The target was a nuclear transport factor 2 family protein from Actinomycetes.

Target sequence: MYRMIVRRIVRSAFAALSRGELSMLDQMSVDVHHSFPSDGALGGERHTRADLAAWFHRLHRLLPGLQFQVHAIAVDGWPWDTTIGVEWTDTAVLLDGGPYTNNGAHILRMRWGKIISLHAYVHDVAVIDDALARVAATGVDEATAPPIVTAPTVVGAR

Starting nanobody, numbered sequentially along the chain: QVQLQESGGGLVQAGGSLRLSCAVSGSIDSILGMGWYRQAPGKQREFVASISYLGDAAYRDSVKGRFTISRDNAKNTVYLQMNSLKPEDTAVYYCNARLKDDDDDGELYPYWGQGTQVTVSS

Predicted complex (target, then binder):
Amino acid sequence: MYRMIVRRIVRSAFAALSRGELSMLDQMSVDVHHSFPSDGALGGERHTRADLAAWFHRLHRLLPGLQFQVHAIAVDGWPWDTTIGVEWTDTAVLLDGGPYTNNGAHILRMRWGKIISLHAYVHDVAVIDDALARVAATGVDEATAPPIVTAPTVVGAR
Amino acid sequence: QVQLQESGGGLVQAGGSLRLSCAVSGSIDSILGMGWYRQAPGKQREFVASISYLGDAAYRDSVKGRFTISRDNAKNTVYLQMNSLKPEDTAVYYCNARLKDDDDDGELYPYWGQGTQVTVSS
């Protein structure tokens, strides 16, 4: 029962992403830790839900209509400490009009129904950086911008 | 069957403004992204602007600050407000939509309009 519920939540989140939605952010902790494997505009790490939201908005600007096909979901652990592995293929038609595809995985940690970390791994990092170069060549300078990065949230600093 | 219809092109003097519209009609499941491309004679078609479902807009650097893209999701329509027009903006402007039609294969596919001429005289 629990693992089936988790699989349903994960499939729903990836389906929302494919629809260009950000409703999955409601299931993320305020201090969610995110990483993405790129040397460019989509790389680095975020340590807040607000910065992760900014990262997803950038993703939608740079790769509009990005589609995810989920191949496998592995769920391990208990409601207070769950590890989730998701294998996927993503596809898009880039702003230059040409195709894009990559294969990857996410490792997620969840505690009491909240995602506390989300780390992406891709089969070929060069494909991501090449896609950003193709977008930059269309004249979109955000594709060469520094990554959206933050320090971890500290008590009393905010 | 999905159709894209541009309107709003025409002849304008440099410094003037035009507003392009593109309505998407037909058997549509979802529209994920919309945008505008342009092609001048003897040149390759180039990206101008795009807007995501949530309203995230991207612009070619040379039009940033002069052009504004917007969409009306209820009408499946995208707009391009073009201000401070320059002769180098002269081109045929094509509407583009990344959408899924009602075919249950579910693939996202780029659809194109027939184009509308924009001519900016010096």
């Amino acid at each position: 029962m629990y693992r089936m519920i988790v699989r349903r939540i994960v499939r729903s989140a990836f389906a929302a992403l494919s629809r260009g939605e950000l409703s999955m952010l409601d299931q993320m902790s305020v201090d969610v830790h995110h990483s993405f494997p790129s040397d460019g505009a989509l790389g680095g790490e975020r340590h807040t839900r607000a910065d992760l939201a900014a990262w997803f908005h950038r993703l939608h600007r740079l790769l509009p209509g990005l589609q995810f096909q989920v191949h496998a979901i592995a769920v391990d652990g208990w409601p207070w400490d769950t590890t989730i592995g998701v294998e996927w293929t993503d596809t898009a038609v880039l702003l230059d009009g040409g195709p894009y595809t990559n294969n990857g995985a996410h490792i997620l940690r969840m505690r009491w129904g909240k995602i506390i970390s989300l780390h992406a791994y891709v089969h070929d990092v060069a494909v991501i950086d090449d896609a950003l170069a193709r977008v930059a060549a269309t004249g979109v300078d955000e594709a060469t911008a520094p990554p959206i990065v933050t320090a971890p949230t500290v008590v009393g600093a905010r | 069957q999905v159709q894209l219809q541009e309107s709003g092109g025409g002849l304008v003097q440099a410094g003037g403004s035009l507003r392009l519209s593109c309505a998407v009609s037909g058997s549509i499941d979802s529209i994920l992204g919309m945008g505008w491309y342009r092609q001048a004679p003897g040149k390759q078609r180039e990206f101008v602007a795009s807007i995501s479902y949530l309203g995230d807009a991207a612009y070619r650097d040379s039009v940033k600050g002069r052009f504004t893209i917007s969409r009306d999701n209820a009408k499946n329509t995208v707009y391009l407000q073009m201000n401070s027009l320059k002769p180098e903006d002269t081109a045929v402007y094509y509407c583009n939509a990344r959408l899924k039609d009602d075919d249950d294969d579910g693939e996202l596919y780029p659809y194109w309009g027939q184009g509308t001429q924009v001519t900016v005289s010096s």

All structures and effects on binding described here were computed predictions, not measurements.

The first step was L32W+D56A. Leu32 in CDR1 had rested against the target's Arg19 and Gly65. Asp56 in CDR2 had lain against target His57 and Arg61, with a hydrogen bond to the first and a salt bridge to the second. Computed binding went down sharply, and the nanobody could no longer be placed reliably. The bulky indole, the missing carboxylate or both may have been responsible.

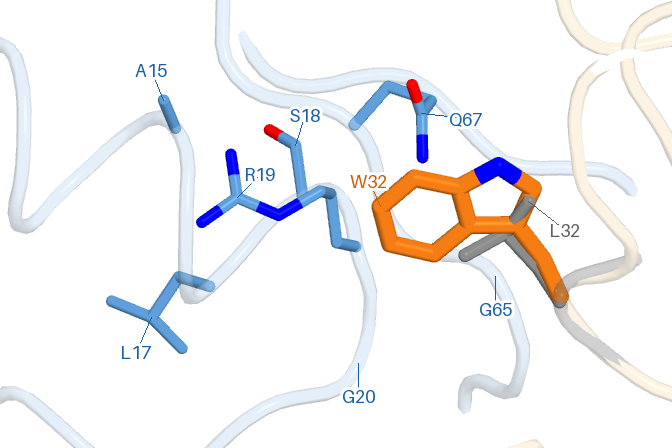
L32W overlaid on the parent pose near target Arg19 and Gly65, with the old side chain gray, the new one orange and target residues blue. Throughout, dashed lines are the polar contacts of just the one model drawn; the text counts only contacts that most of the models share.

L54A+D56E shortened Leu54, which had touched target Glu21 and Leu22, and lengthened the acid facing target His57 and Arg61. Predicted binding was much weaker. Glu56 kept the hydrogen bond and salt bridge and also reached target His60, but Ala54 only grazed target Gly20. Packing was also lost between binder Leu32 and target Arg19, and between binder Tyr37 and target Leu95, suggesting a looser fit well beyond the swaps.

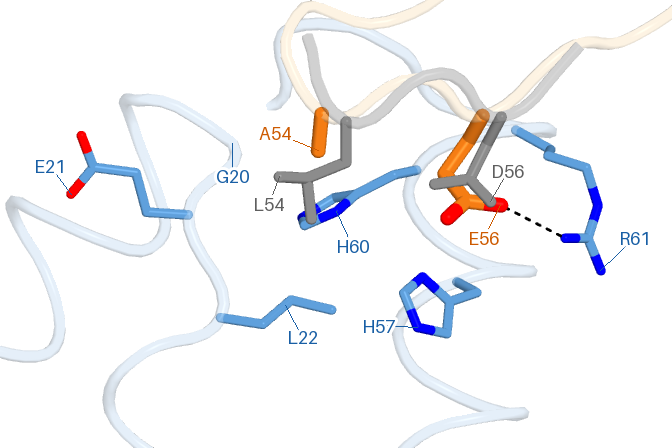
L54A+D56E beside target Gly20, Glu21, Leu22, His57, His60 and Arg61.

D103P replaced a CDR3 aspartate that had made no lasting contact with the target. Predicted affinity was higher, and this variant became the parent sequence. Pro103 also stayed clear of the target, although binder Asp56 gained packing against target His60. The contacts did not readily explain the gain; proline may have stiffened the loop, or helped by removing one charge from a run of aspartates.

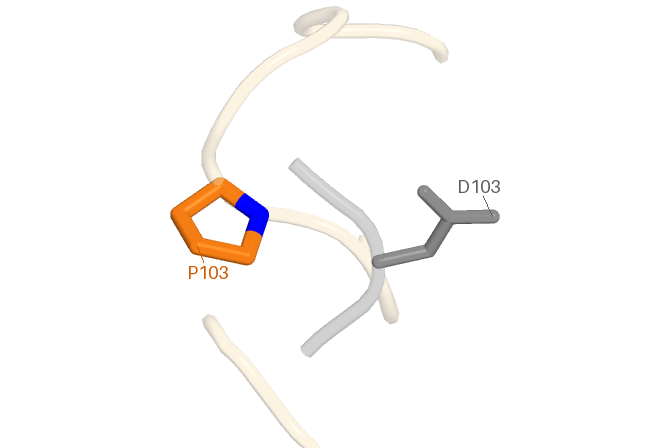
D103P, with no target residue near enough to be drawn.

Next came L54P+G106L. Leu54 had leaned on target Leu22, while Gly106 in CDR3 had only brushed target Gln67. The pair was expected to reduce affinity greatly, and no dependable bound arrangement emerged. Proline could have removed a hydrophobic contact and distorted CDR2, while leucine could have restricted a backbone that needed glycine's freedom.

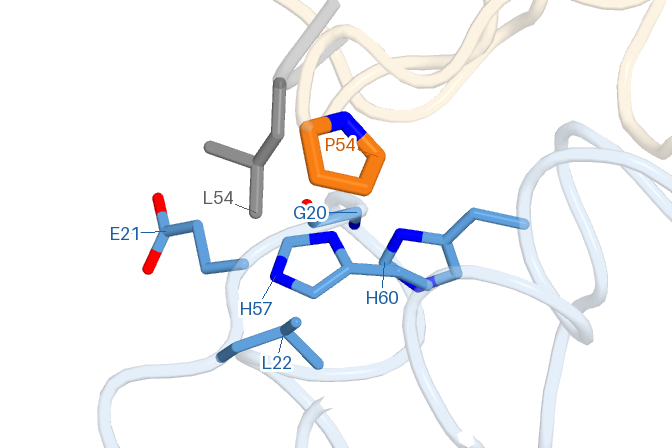
L54P overlaid on the parent pose near target Glu21, Leu22 and His57.

S52D+L54I altered two CDR2 residues, Ser52 against target His60 and Leu54 against target Leu22. Computed binding fell steeply. The nanobody adopted a different pose, in which Asp52 formed a salt bridge with target Arg49 and Ile54 met target Asp26 and Arg49. The added charge or the altered branching apparently suited the original site poorly, and a new ion pair elsewhere did not compensate.

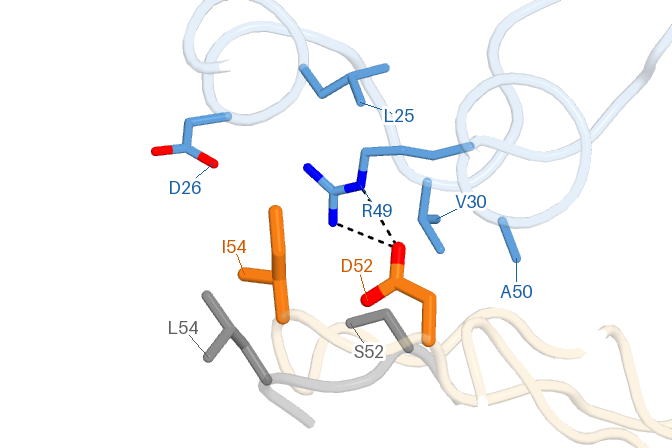
S52D+L54I in the variant's pose, with target Asp26 and Arg49.

The single swap A58F put an aromatic ring where a CDR2 methyl group had touched target Arg61. Predicted affinity was far lower, and the position of the nanobody became uncertain. A rigid phenyl ring was probably more than this part of the interface could accommodate.

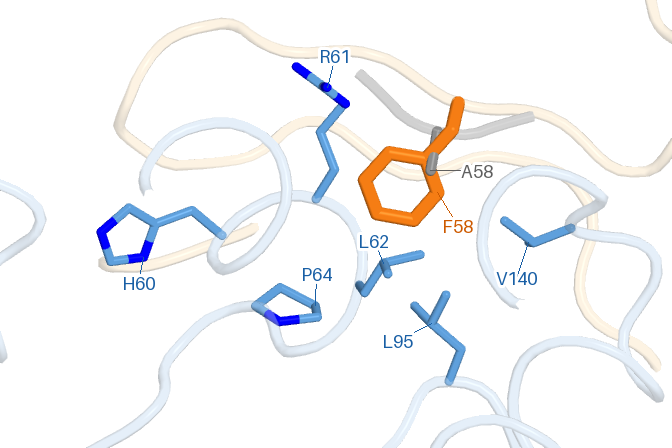
A58F among target Arg61, Leu62, Leu95 and Val140.

In L32I+Y53D+Y59F, only Leu32 had been in firm contact, with target Arg19 and Gly65. Tyr53 had skimmed target Arg19, Gly20 and Glu21, and Tyr59 had just reached target Gly139 and Val140. Predicted binding was far weaker, with no convincing docking. A reshaped side chain, an added charge and a lost hydroxyl arrived together, so the cause could not be assigned.

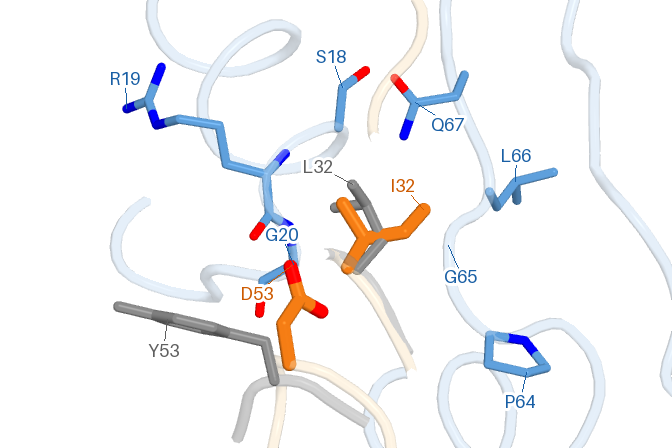
L32I+Y53D overlaid on the parent pose near target Arg19, Gly20 and Gly65.

The following step was S52N+A57D+K100N. Ser52 had sat against target His60, Ala57 had lightly touched target Arg61, and Lys100 in CDR3 had hydrogen-bonded to target Gln67. Computed binding went down a long way, and no trustworthy complex was obtained. An acid near the target's arginine might have seemed complementary, but it also placed a second negative charge beside binder Asp56. That, or the shorter reach at position 100, may have contributed.

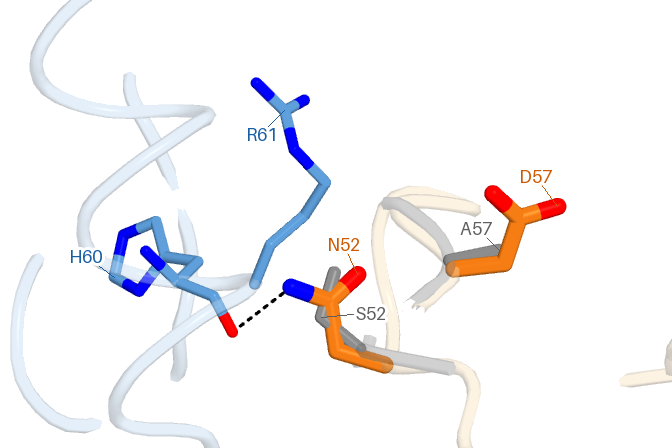
S52N+A57D next to target His60 and Arg61.

A58L+L108V enlarged the alanine beside target Arg61 and trimmed a CDR3 leucine that had covered target Gly65 and Gln67. Predicted binding was stronger, and both swaps entered the parent sequence. Leu58 reached target Val140, while Val108 kept the Gln67 contact. Binder Leu54 and Arg98 gained packing against target His57 and Pro64, respectively, as binder Phe47 and Asp56 lost theirs against target Thr138 and His60. Leucine plausibly filled a hydrophobic space that had not suited phenylalanine, although the valine may have shared the credit.

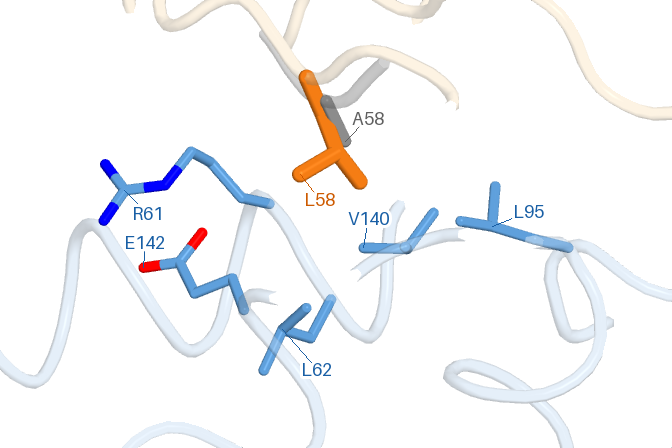
A58L among target Arg61, Leu62, Leu95 and Val140.

L32V+R98G shortened the leucine on target Arg19 and Gly65 and removed a CDR3 side chain that had lain against target Pro64 while hydrogen-bonding to the backbone of Val93 and Leu94. Predicted affinity was much lower. Val32 retained only Arg19, Gly98 made no persistent contact, and binder Lys100 lost its bond to target Gln67. Less contact surface and a more flexible CDR3 were both plausible causes.

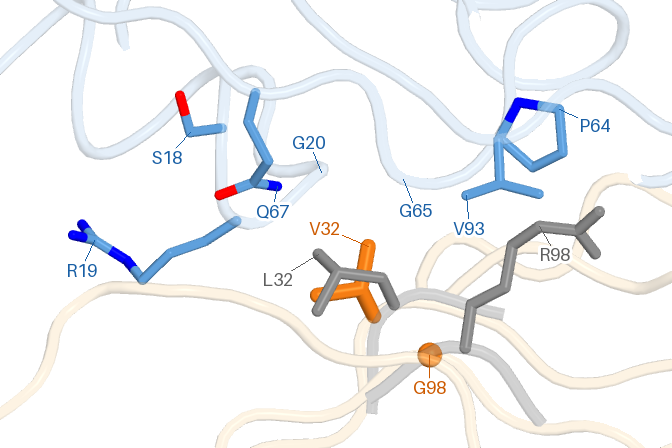
L32V+R98G with target Arg19, Pro64, Gly65 and Val93.

D56E was then made alone, adding one methylene to the acid paired with target His57 and Arg61. Computed binding dropped sharply. Glu56 nevertheless showed the same hydrogen bond, salt bridge and packing partners, so the contacts did not account for the loss. Perhaps the longer chain could hold them only in a strained or less ordered conformation.

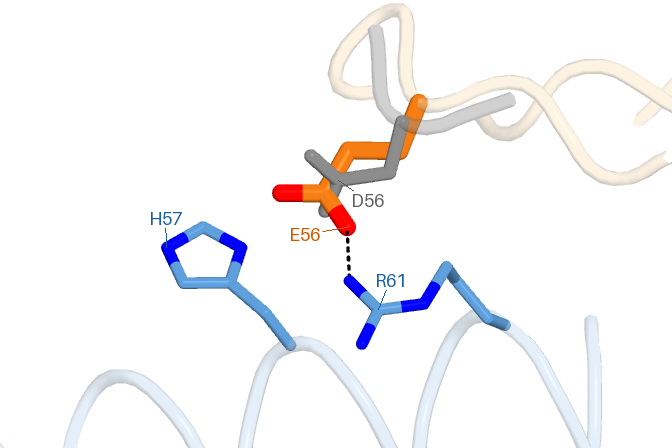
D56E facing target His57 and Arg61.

G33N+S52N+A57P changed three residues that had been little engaged. Gly33 in CDR1 had lacked a stable contact, and Ser52 and Ala57 had only brushed target His60 and Arg61, respectively. The combination was expected to enhance affinity and became the parent sequence. Asn33 settled against target Pro64, Asn52 hydrogen-bonded to the backbone of His60, and Pro57 remained at the fringe of Arg61. The new contacts and a stiffer CDR2 could each have helped. S52N had also been part of a heavy earlier loss, which now seemed more likely to reflect the swaps that accompanied it.

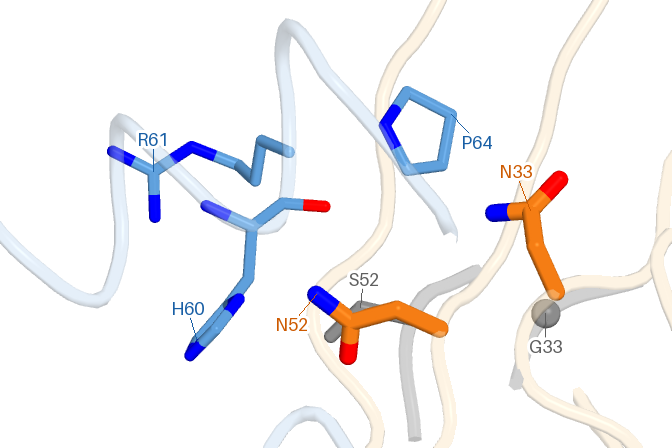
G33N+S52N beside target His60, Arg61 and Pro64.

L32G+N33V+N52G replaced the leucine on target Arg19 and Gly65, the asparagine on target Pro64 and the asparagine bonded to target His60. Predicted binding was much weaker. Val33 still met Pro64, but neither glycine held a contact, and binder Arg98 lost its packing on Pro64. Removing two engaged side chains probably left the loops poorly supported.

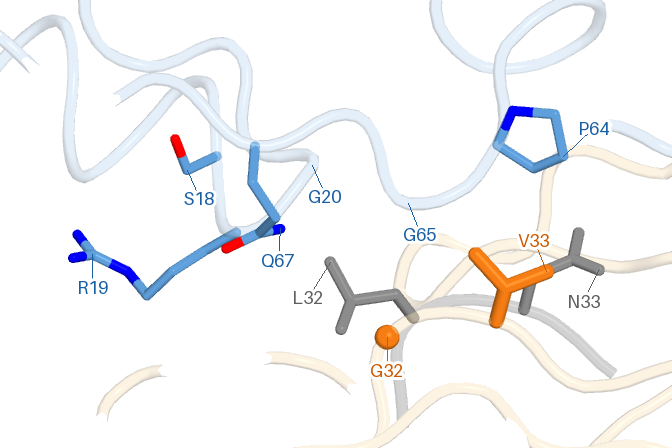
L32G+N33V near target Arg19, Pro64 and Gly65.

Another step combined D56T+L58F+K100Q. Asp56 had engaged target His57 and Arg61, Leu58 had lain against target Arg61 and Val140, and Lys100 had bonded to target Gln67. Predicted affinity was far lower, and the binding mode was left unresolved. Loss of the acid and crowding by the ring were the likeliest explanations, given the earlier single swaps at positions 56 and 58.

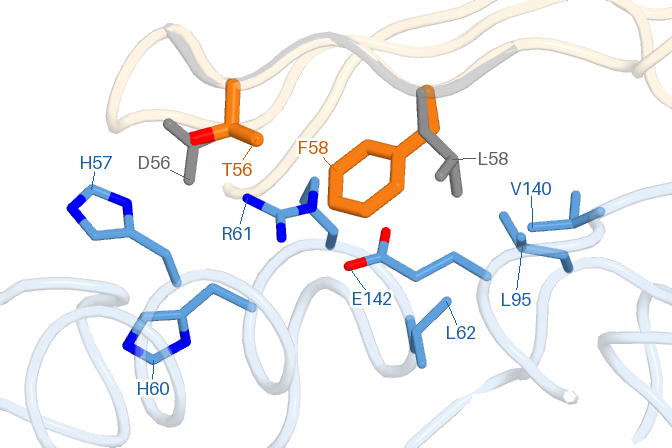
D56T+L58F overlaid on the parent pose near target His57, Arg61 and Val140.

L32T+N52H exchanged the leucine spanning target Arg19 and Gly65 and the asparagine bonded to the backbone of target His60. Computed binding went down. Thr32 touched only Arg19, while His52 lay against His60 and hydrogen-bonded to the backbone of target Gly20 instead. Binder Asp56 lost its packing on target His57, and binder Arg98 and Lys100 lost their bonds to target Leu94 and Gln67. The new hydrogen bond apparently could not offset these scattered losses.

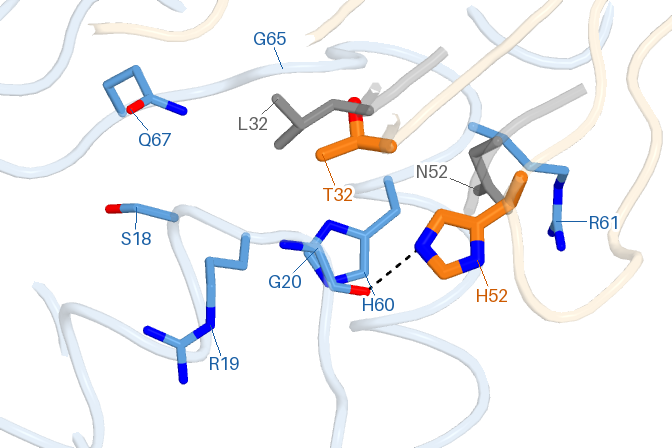
L32T+N52H with target Arg19, Gly20, His60 and Gly65.

R98Q+K100R+G106P was confined to CDR3. Arg98 had contacted target Pro64 and the backbone of Val93 and Leu94, Lys100 had bonded to target Gln67, and Gly106 had grazed that same glutamine. Predicted binding was essentially unchanged, and the parent sequence was retained. Gln98 kept the backbone bond to Val93, while Arg100 and Pro106 only skimmed Gln67. The lost interactions seemed to contribute little, unless proline made up for them.

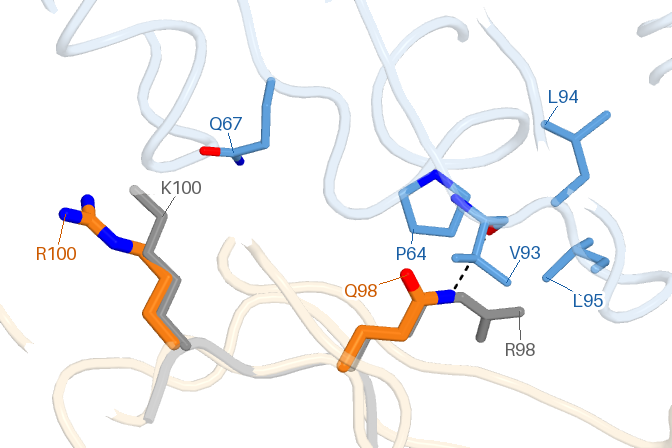
R98Q+K100R near target Pro64, Gln67, Val93 and Leu94.

R98K kept the positive charge of the arginine on target Pro64 but removed its guanidinium group, the likely donor to the backbone of target Val93 and Leu94. Predicted affinity stayed about level, and the swap was not carried forward. Lys98 rested against Val93 without either hydrogen bond, suggesting that these bonds were dispensable when a long side chain still occupied the site.

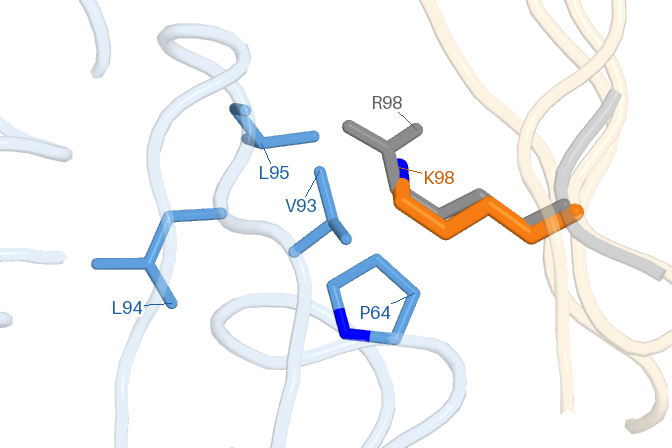
R98K beside target Pro64, Val93, Leu94 and Leu95.

R98Q+G106P again replaced the arginine at target Pro64, Val93 and Leu94 and the glycine near target Gln67, this time leaving binder Lys100 in place. Computed binding hardly moved, and the parent sequence stood. Gln98 bonded to the Val93 backbone, Pro106 barely reached Gln67, and binder Pro110 lost contact with Val93. The similar result with either lysine or arginine at position 100 implied that the choice between them mattered little.

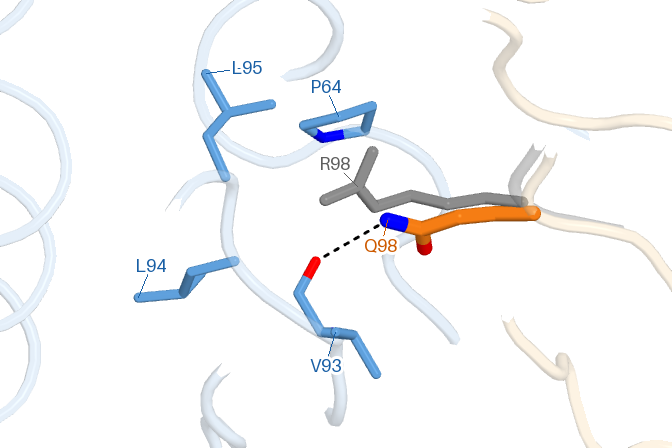
R98Q beside target Pro64, Val93, Leu94 and Leu95.

The best design overall carried G33N+S52N+A57P+A58L+D103P+L108V. Its predicted binding was far stronger than that of the starting nanobody, and its interface was modelled with confidence.

Final sequence: QVQLQESGGGLVQAGGSLRLSCAVSGSIDSILNMGWYRQAPGKQREFVASINYLGDPLYRDSVKGRFTISRDNAKNTVYLQMNSLKPEDTAVYYCNARLKDDPDDGEVYPYWGQGTQVTVSS

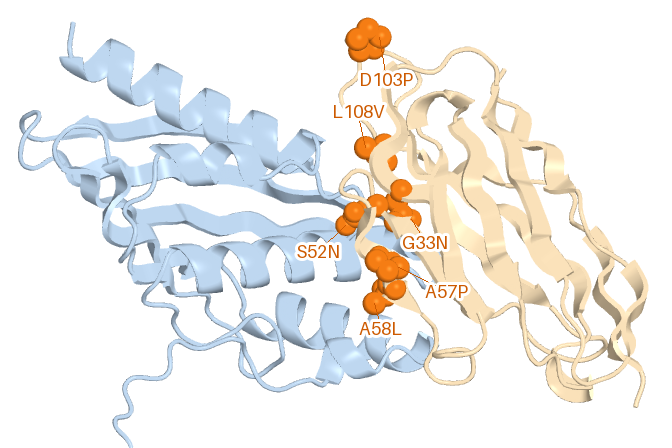
The whole final complex, with the target pale blue, the binder pale orange and side chains that differ from the start as orange spheres.

The predictions favored a binder that fitted closely against the target's His57, His60 and Arg61. The clearest preferences were for aspartate at binder position 56, where even glutamate was costly, and for an aliphatic side chain at 58, where leucine reached target Val140. Leucines at 32 and 54 covered target Arg19 and Gly65 and target Leu22 and His57, respectively. Every replacement of either lowered predicted affinity, though always alongside other swaps. Asparagines at 33 and 52 with proline at 57 were favored as a group, valine at 108 together with Leu58, and proline at 103 on its own.

The binder's framework supplied further contacts that were never varied: Tyr37 and Phe47 on target Leu95, and Arg60 and Asp61 along the target backbone from Thr138 to Asp141. CDR3 was more permissive, accepting arginine, lysine or glutamine at 98. The predictions argued against phenylalanine at 58, any tested departure from Asp56, and combinations that cut contacting side chains back to glycine or introduced aspartate at 52, 53 or 57.